# Fitting an antibody Fv to a thioredoxin surface

This site on thioredoxin from an Ignavibacteria bacterium mixes two kinds of chemistry. One helix presents an aspartate beside a phenylalanine and a methionine, while nearby loops offer polar side chains and exposed backbone. A binder must cover the greasy groups without leaving polar ones buried and unpaired.

All structures and binding outcomes here are computed predictions, not measurements.

Target sequence: MNRLLIYFSLMMALVFSSCQNKAQNMDGQAQVSEFKLKPNLEIIQFHSEHRCQTCMDIEAMTKEAILPYRGIPFRLINVDDSNNKTISYEFRTAGTSLFIYDPVQGKKLDLTDFAFMNASDKEKFIKGLQKEIDNF

Starting Fv: VH: QVQLQESGPGLVAPSQSLSITCTVSGFSLTSSFVNWVRQPPGKGLEWLGMILTRGSTLYNSALKSRLSISKDNSKSQVFLKMNSLHTDDTARYYCARDNGSTFEYWGQGTTLTVSS VL: DIVLTQSPASLSASVGETVTITCRASGNIDIFLAWYQQKQGKSPQLLVYSASKLEDGVPSRFSGSGSGTQYSLKINSLQPEDFGSYYCQHDSSFPRTFGGGTKLEIK

Predicted starting complex, target first:
């Protein structure tokens, strides 16, 4: 069995699939890549067991704000859960907080004050959070 | 152990300014919110304002023009300043840690008397 | 601002009785209401949060209920250490406000 012929046959199939997948993928990937791609970012909201209306509103608006971004996970972490002590300590948080986080670079941006001060203005919250994500 | 302790001048003349310090221990001011609440003698509780983890402030709108809240994270201190004191500002002043919705830890409070 | 109206303003009861105090909000605060106890000369202490959840260490004779604009704190089998003032407080919006208080005196 000729290994070079196998590689050439796989390469030709991938090139054909790539040309047809490029046409399909450019249609699908062009729409997907127009969603603001941030492959290394996470959004993390911490909260205590005692949640207020503002804490709930921040969660809902954050989930909405990240919809245009492909692949940004949102994590909701209860600091009073004993299983979350390590991550809560890593972020230096004991209650309600919001972060943009890059686990590869270890970069954290604390947006807690922004989130609280804008929680009653949905448009301002969403646009402001998206601006911080874009500039991160 | 989470603890908060207020200290202030005790007695101040009308039209002067108030400065009260809340010293905290058992938690970091970069990880929690601190609120100020006062209670006039024989009366109820009044929320004055709060300071958030990065130093943003929210104030009771009725008192906003006279209030200033600030903090020093390295000293574990939160400061309440109030200008243009009236006899109606006579009260016990508390600081309290905010867990995200409610005041789970309170200082013992410090009494301010505004009298000539 | 949300105004919280507590009722009654004062109340006398005997040890062993059951008492109920109420808090009415001027607008919908969903379930974002807390109850505090303040014994004379002491700081307020959290009893109930989220309308009905008991803070750790609070005796089970205390219970909170309500939603929307109407809330109650019930104390079953009143004990001598329960006398003092009770305050409701909302955290549905800013400013946070307290009710006017209910002074509970033991007969």
């Amino acid at each position: 069995m000729n290994r070079l012929l196998i590689y050439f046959s796989l390469m030709m199939a991938l090139v054909f699939s790539s040309c047809q997948n490029k046409a399909q993928n450019m249609d699908g990937q062009a729409q997907v890549s127009e969603f603001k791609l941030k492959p290394n970012l996470e959004i993390i909201q911490f909260h205590s067991e005692h949640r207020c209306q503002t804490c709930m509103d921040i969660e809902a608006m954050t989930k909405e704000a990240i919809l245009p971004y492909r692949g940004i996970p949102f994590r909701l972490i209860n600091v009073d859960d004993s299983n979350n002590k390590t991550i809560s300590y890593e972020f230096r948080t004991a209650g309600t907080s919001l972060f943009i986080y890059d686990p590869v670079q270890g970069k954290k941006l604390d947006l807690t004050d922004f989130a609280f001060m804008n929680a009653s203005d949905k448009e301002k919250f969403i646009k402001g959070l998206q601006k911080e994500i874009d500039n991160f | 152990q989470v603890q908060l302790q207020e200290s202030g001048p005790g007695l101040v003349a009308p039209s002067q300014s108030l400065s009260i310090t809340c010293t905290v221990s058992g938690f970091s001011l970069t990880s929690s919110f601190v609120n100020w609440v006062r209670q006039p003698p024989g009366k109820g509780l009044e929320w004055l304002g709060m300071i958030l983890t990065r130093g943003s402030t929210l104030y009771n709108s009725a008192l906003k023009s006279r209030l200033s809240i600030s903090k020093d994270n390295s000293k574990s201190q939160v400061f309440l300043k109030m200008n243009s004191l009236h006899t109606d500002d006579t009260a016990r002043y508390y600081c309290a840690r905010d867990n995200g919705s409610t005041f789970e830890y309170w200082g013992q409070g410090t009494t301010l008397t505004v009298s000539s | 601002d949300i105004v919280l109206t507590q009722s009654p303003a004062s109340l006398s009861a005997s040890v062993g009785e059951t008492v109920t105090i109420t808090c009415r909000a001027s607008g919908n605060i969903d379930i974002f209401l807390a109850w505090y106890q303040q014994k004379q000369g002491k700081s307020p202490q959290l009893l109930v949060y989220s309308a009905s959840k008991l803070e750790d260490g609070v005796p089970s004779r205390f219970s909170g209920s309500g939603s929307g604009t109407q809330y109650s704190l019930k104390i079953n089998s009143l004990q001598p250490e329960d006398f003092g003032s009770y305050y409701c407080q909302h955290d549905s919006s800013f400013p946070r406000t307290f009710g006017g208080g209910t002074k509970l005196e033991i007969k």

Numbering is sequential along each chain. Binder residues carry VH or VL, and all others belong to the target. The parent is the best design so far.

## Isoleucine in place of VH Thr53, leucine in place of VH Gly100

VH Thr53 hydrogen-bonds to Asp113 through backbone and side chain, and VH Gly100 grazes Ser48, His50, Cys52 and Thr96. What do these edits do to predicted binding?

It becomes much weaker, with no reliable pose, so the parent stays. Leucine may not fit where glycine sits, though either edit could be responsible.

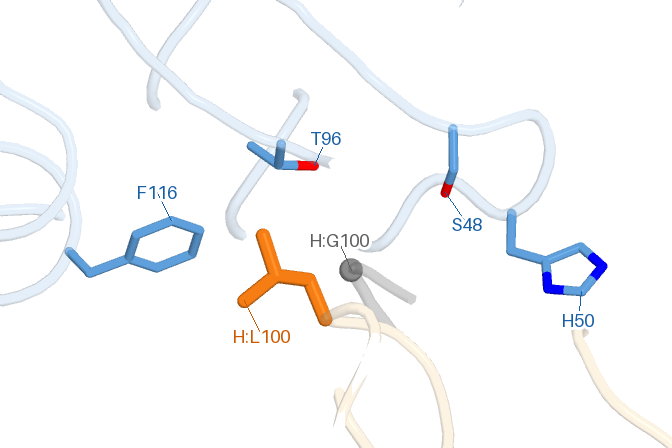
Leucine (orange) in place of VH Gly100 (gray), with target Ser48, His50, Thr96 and Phe116 in blue. Each close-up shows one of several predicted models, with close polar atoms joined by dashes; some don't hold up in repeat predictions, and the text doesn't count them.

## Leucine in place of VH Phe33, asparagine in place of VL Ser50

VH Phe33 rests against Thr112 and Phe116, while VL Ser50 brushes Arg51. Is this variant predicted to bind less well than the parent?

Yes, far less well, and its placement is uncertain. Losing the aromatic ring against the helix is a plausible cause, but is not tested alone.

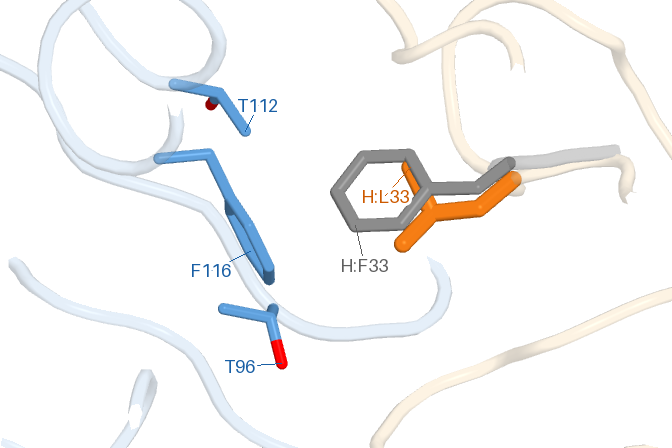
Leucine in place of VH Phe33, overlaid on the parent's pose near Thr96, Thr112 and Phe116.

## Asparagine in place of VH Ser56 and VL Ser50, isoleucine in place of VH Gly100

VH Ser56 hydrogen-bonds to Asp113 and touches Met117. VL Ser50 and VH Gly100 skim the loop around Arg51. With these edits, would the modelled complex be more or less stable?

Much less stable, with no dependable structure. Crowding at either VH position could explain this.

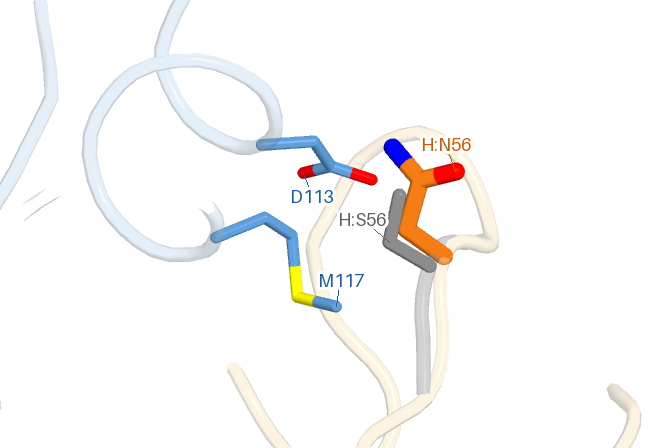
Asparagine in place of VH Ser56, overlaid on the parent's pose beside Asp113 and Met117.

## Asparagine in place of VH Ser56, arginine in place of VL Glu55, histidine in place of VL Ser92

VH Ser56 hydrogen-bonds to Asp113 and VL Glu55 to His50, while VL Ser92 just reaches Gln53. How does predicted binding respond?

It weakens sharply, and no clear pose emerges. Reversing the charge beside His50 may remove a useful partner, though the other edits could contribute.

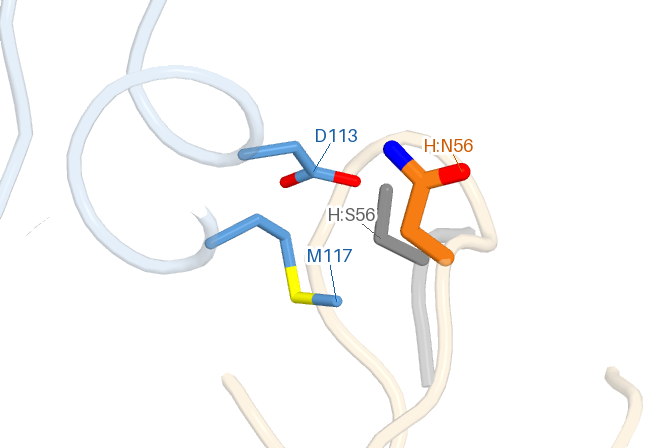
Asparagine in place of VH Ser56, superimposed on the parent with Asp113 and Met117.

## Asparagine in place of VH Ser56, serine in place of VL Tyr49

VH Ser56 meets Asp113 and Met117, and the framework residue VL Tyr49 lies against His50. Should we expect this variant to bind less well than the parent?

Yes, predicted binding is far poorer, and the contacts are unresolved. Serine may leave His50 uncovered, or asparagine may fit badly beside Asp113.

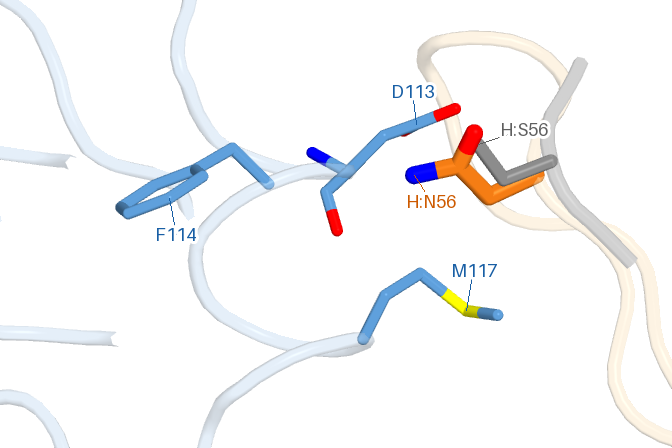
Asparagine in place of VH Ser56, overlaid on the parent's pose near Asp113, Phe114 and Met117.

## Glutamate in place of VH Ser56, histidine in place of VL Tyr49

VH Ser56 offers Asp113 a hydroxyl, and VL Tyr49 covers His50. Would these edits make the computed complex more or less stable?

Far less stable, without a trustworthy pose. Glutamate probably repels Asp113, although the VL edit may also matter.

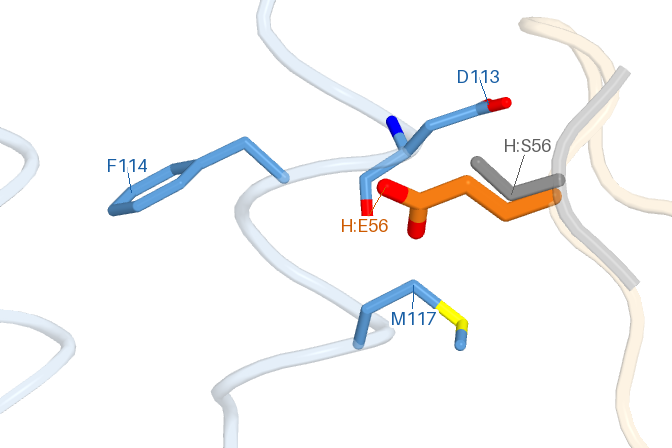
Glutamate in place of VH Ser56, superimposed on the parent with Asp113, Phe114 and Met117.

## Leucine in place of both VH Thr53 and VH Asn99

VH Thr53 hydrogen-bonds to Asp113, and VH Asn99 to Ser48 and His50. What consequence does the pair have for predicted binding?

Binding becomes stronger, and this variant becomes the parent. VH Leu53 keeps the backbone bond to Asp113 and leans on Thr112. VH Leu99 leaves the old partners to contact Ala94 and bond through its backbone to Thr96. Elsewhere, VH Glu104 gains a hydrogen bond to His50, and VL Phe32 reaches Met56. New packing and backbone pairing seem to outweigh the lost bonds, though neither leucine earns sole credit.

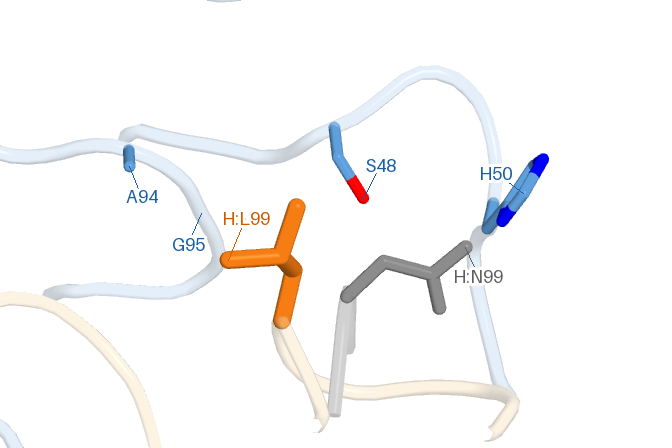
Leucine in place of VH Asn99, with Ser48, His50, Ala94 and Gly95.

## Isoleucine in place of VH Leu53, leucine in place of VH Arg54, proline in place of VH Gly100

VH Leu53 touches Thr112, VH Arg54 lies along Asp110 and Asp113, and VH Gly100 grazes His50, Cys52 and Thr96. Is this variant predicted to bind less well than the parent?

Yes, much less well, with no settled placement. Removing a positive charge near the aspartates could hurt, as could stiffening the loop with proline.

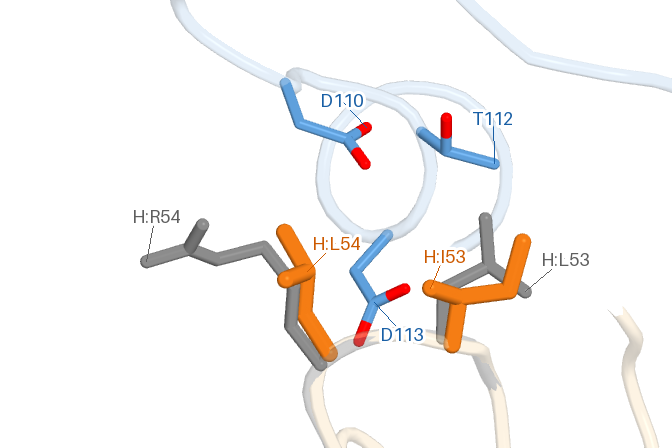
Leucine in place of VH Arg54 and isoleucine in place of VH Leu53, overlaid on the parent's pose near Asp110, Thr112 and Asp113.

## Leucine in place of VH Thr57

VH Thr57 makes only glancing contact with Met117. With leucine here, would the modelled complex be more or less stable?

Much less stable, and no reliable pose forms. So faint a contact does not explain the loss.

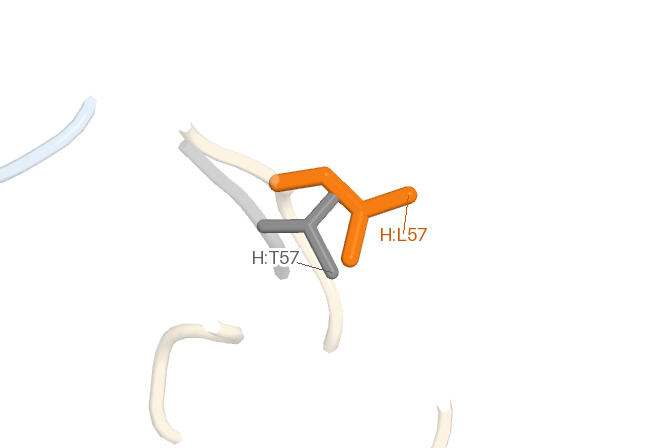
Leucine in place of VH Thr57, superimposed on the parent, with no target residue close enough to draw.

## Alanine in place of VH Arg54, proline in place of VH Leu99, serine in place of VL Asp30

VH Arg54 contacts Asp110 and Asp113, VH Leu99 pairs with the Thr96 backbone, and VL Asp30 brushes Gln53. What happens to predicted binding?

It falls steeply, leaving the pose uncertain. Proline lacks a backbone NH and may disrupt the pairing, while alanine gives up a potentially useful charge.

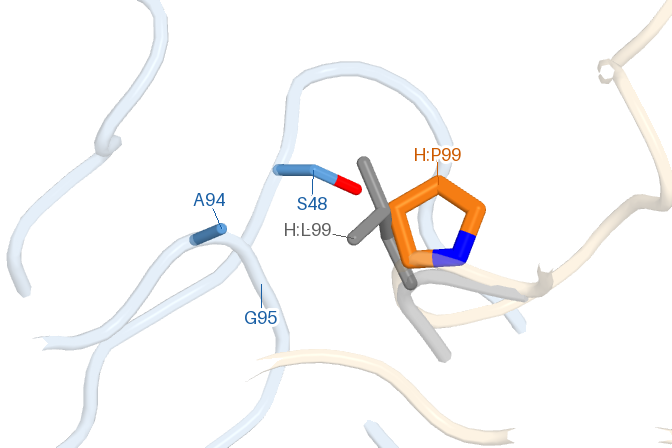
Proline in place of VH Leu99, overlaid on the parent's pose near Ser48, Ala94 and Gly95.

## Leucine in place of VH Gly55, tryptophan in place of VL Lys53

The VH Gly55 backbone hydrogen-bonds to Asp113, and VL Lys53 forms a salt bridge with Glu49. Is this variant expected to bind less well than the parent?

Yes, far less well, with no dependable structure. The turn around Asp113 may need glycine's flexibility, and tryptophan cannot keep the salt bridge.

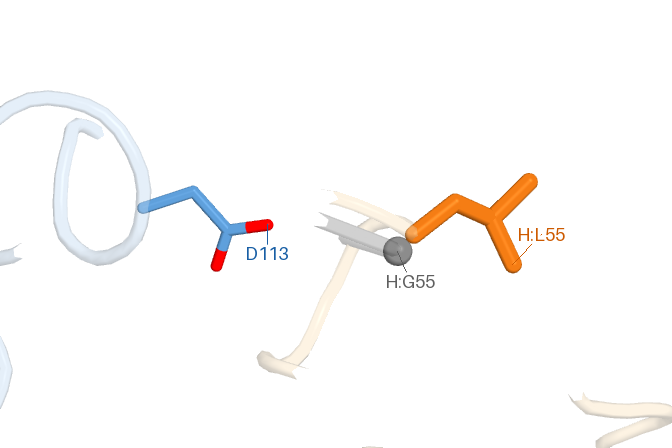
Leucine in place of VH Gly55, with Asp113.

## Lysine in place of VH Arg54

VH Arg54 rests on Asp110 and Asp113, bonding to the latter through its backbone. Would lysine make the computed complex more or less stable?

More stable, and the edit is carried forward. Lysine keeps those contacts and adds a hydrogen bond to the Asp110 backbone, although VH Glu104 loses hold of His50. The compact ammonium group may reach that carbonyl more easily while preserving the charge.

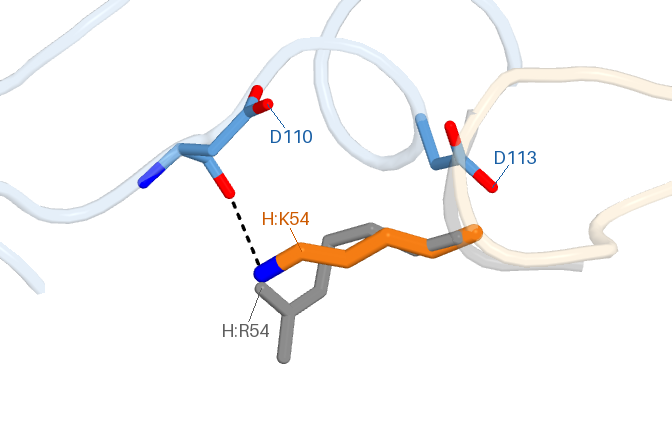
Lysine in place of VH Arg54, with Asp110 and Asp113.

## Leucine in place of VH Phe103, threonine in place of VL Ile31, lysine in place of VL Ser92

VH Phe103 and VL Ile31 make no consistent target contact, and VL Ser92 skims Gln53. How do these edits affect predicted binding?

It strengthens, and all three join the parent. VL Lys92 lies against Gln53 and hydrogen-bonds to it, while the other new residues still lack steady contacts. VH Glu104 regains its bond to His50, and VL Asp91 loses a backbone bond with Gln53. Lysine's reach is the most direct explanation, but indirect help from its companions remains possible.

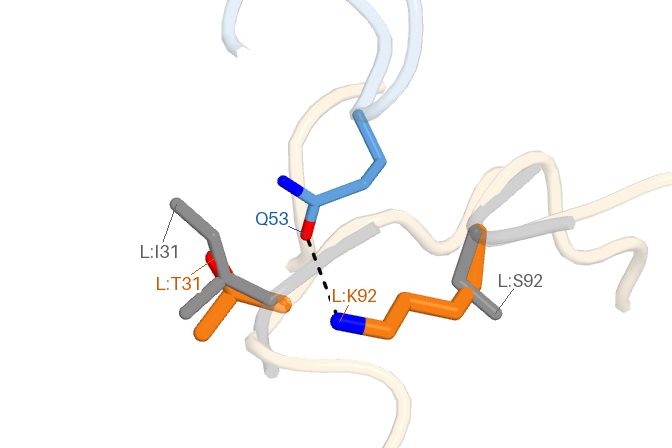
Lysine in place of VL Ser92 and threonine in place of VL Ile31, with Gln53.

## Glycine in place of VH Ser56

VH Ser56 bonds to Asp113 through both backbone and hydroxyl, and nestles against Asp113 and Met117. Is the glycine variant predicted to bind less well than the parent?

Yes, less well, so serine stays. Only the backbone bond survives, suggesting that the small side chain's hydrogen bond and packing are useful.

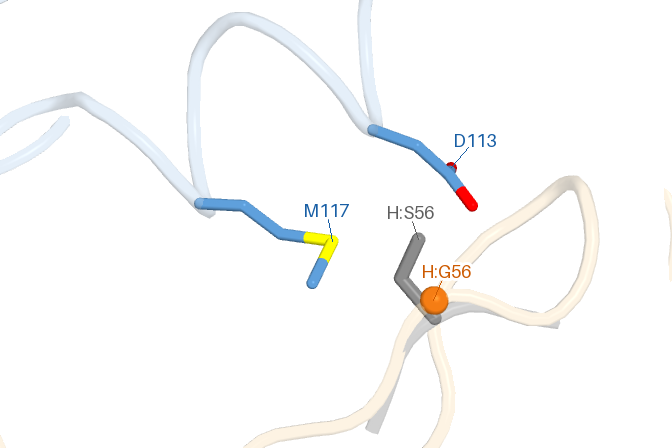
Glycine in place of VH Ser56, with Asp113 and Met117.

## What this target asks of a binder

The best design carries VH Leu53, VH Lys54, VH Leu99, VH Leu103, VL Thr31 and VL Lys92. It is predicted to bind far better than the start, with a confidently modelled interface.

Final Fv: VH: QVQLQESGPGLVAPSQSLSITCTVSGFSLTSSFVNWVRQPPGKGLEWLGMILLKGSTLYNSALKSRLSISKDNSKSQVFLKMNSLHTDDTARYYCARDLGSTLEYWGQGTTLTVSS VL: DIVLTQSPASLSASVGETVTITCRASGNIDTFLAWYQQKQGKSPQLLVYSASKLEDGVPSRFSGSGSGTQYSLKINSLQPEDFGSYYCQHDKSFPRTFGGGTKLEIK

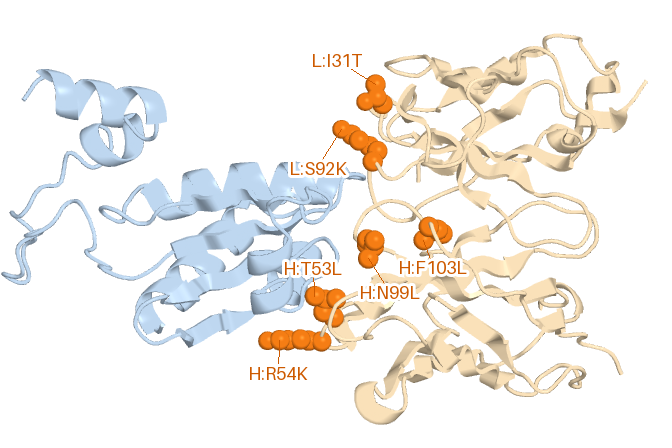
The whole final complex, with the target pale blue, the binder pale orange and the changed side chains as orange spheres.

The predictions favor a VH loop whose backbone cradles Asp113, with leucine at 53, lysine at 54, glycine at 55 and serine at 56. Beside it, hydrophobic VH Phe33, VH Leu52 and VH Leu58 cover Phe116 and Met117, while VH Leu99 meets Ala94 and Gly95 and pairs with the Thr96 backbone.

From Glu49 to Met56, they favor aromatic cover from VL Tyr49 and VL Phe32, acidic partners for His50 in VH Glu104 and VL Glu55, and a long donor for Gln53 in VL Lys92.

Single edits argue against glycine at VH 56 and leucine at VH 57. Combined edits suggest, less firmly, avoiding replacement of VH Gly55 or VH Gly100, larger or acidic residues at VH 56, an uncharged VH 54, proline at VH 99, and smaller side chains at VH 33 or VL 49.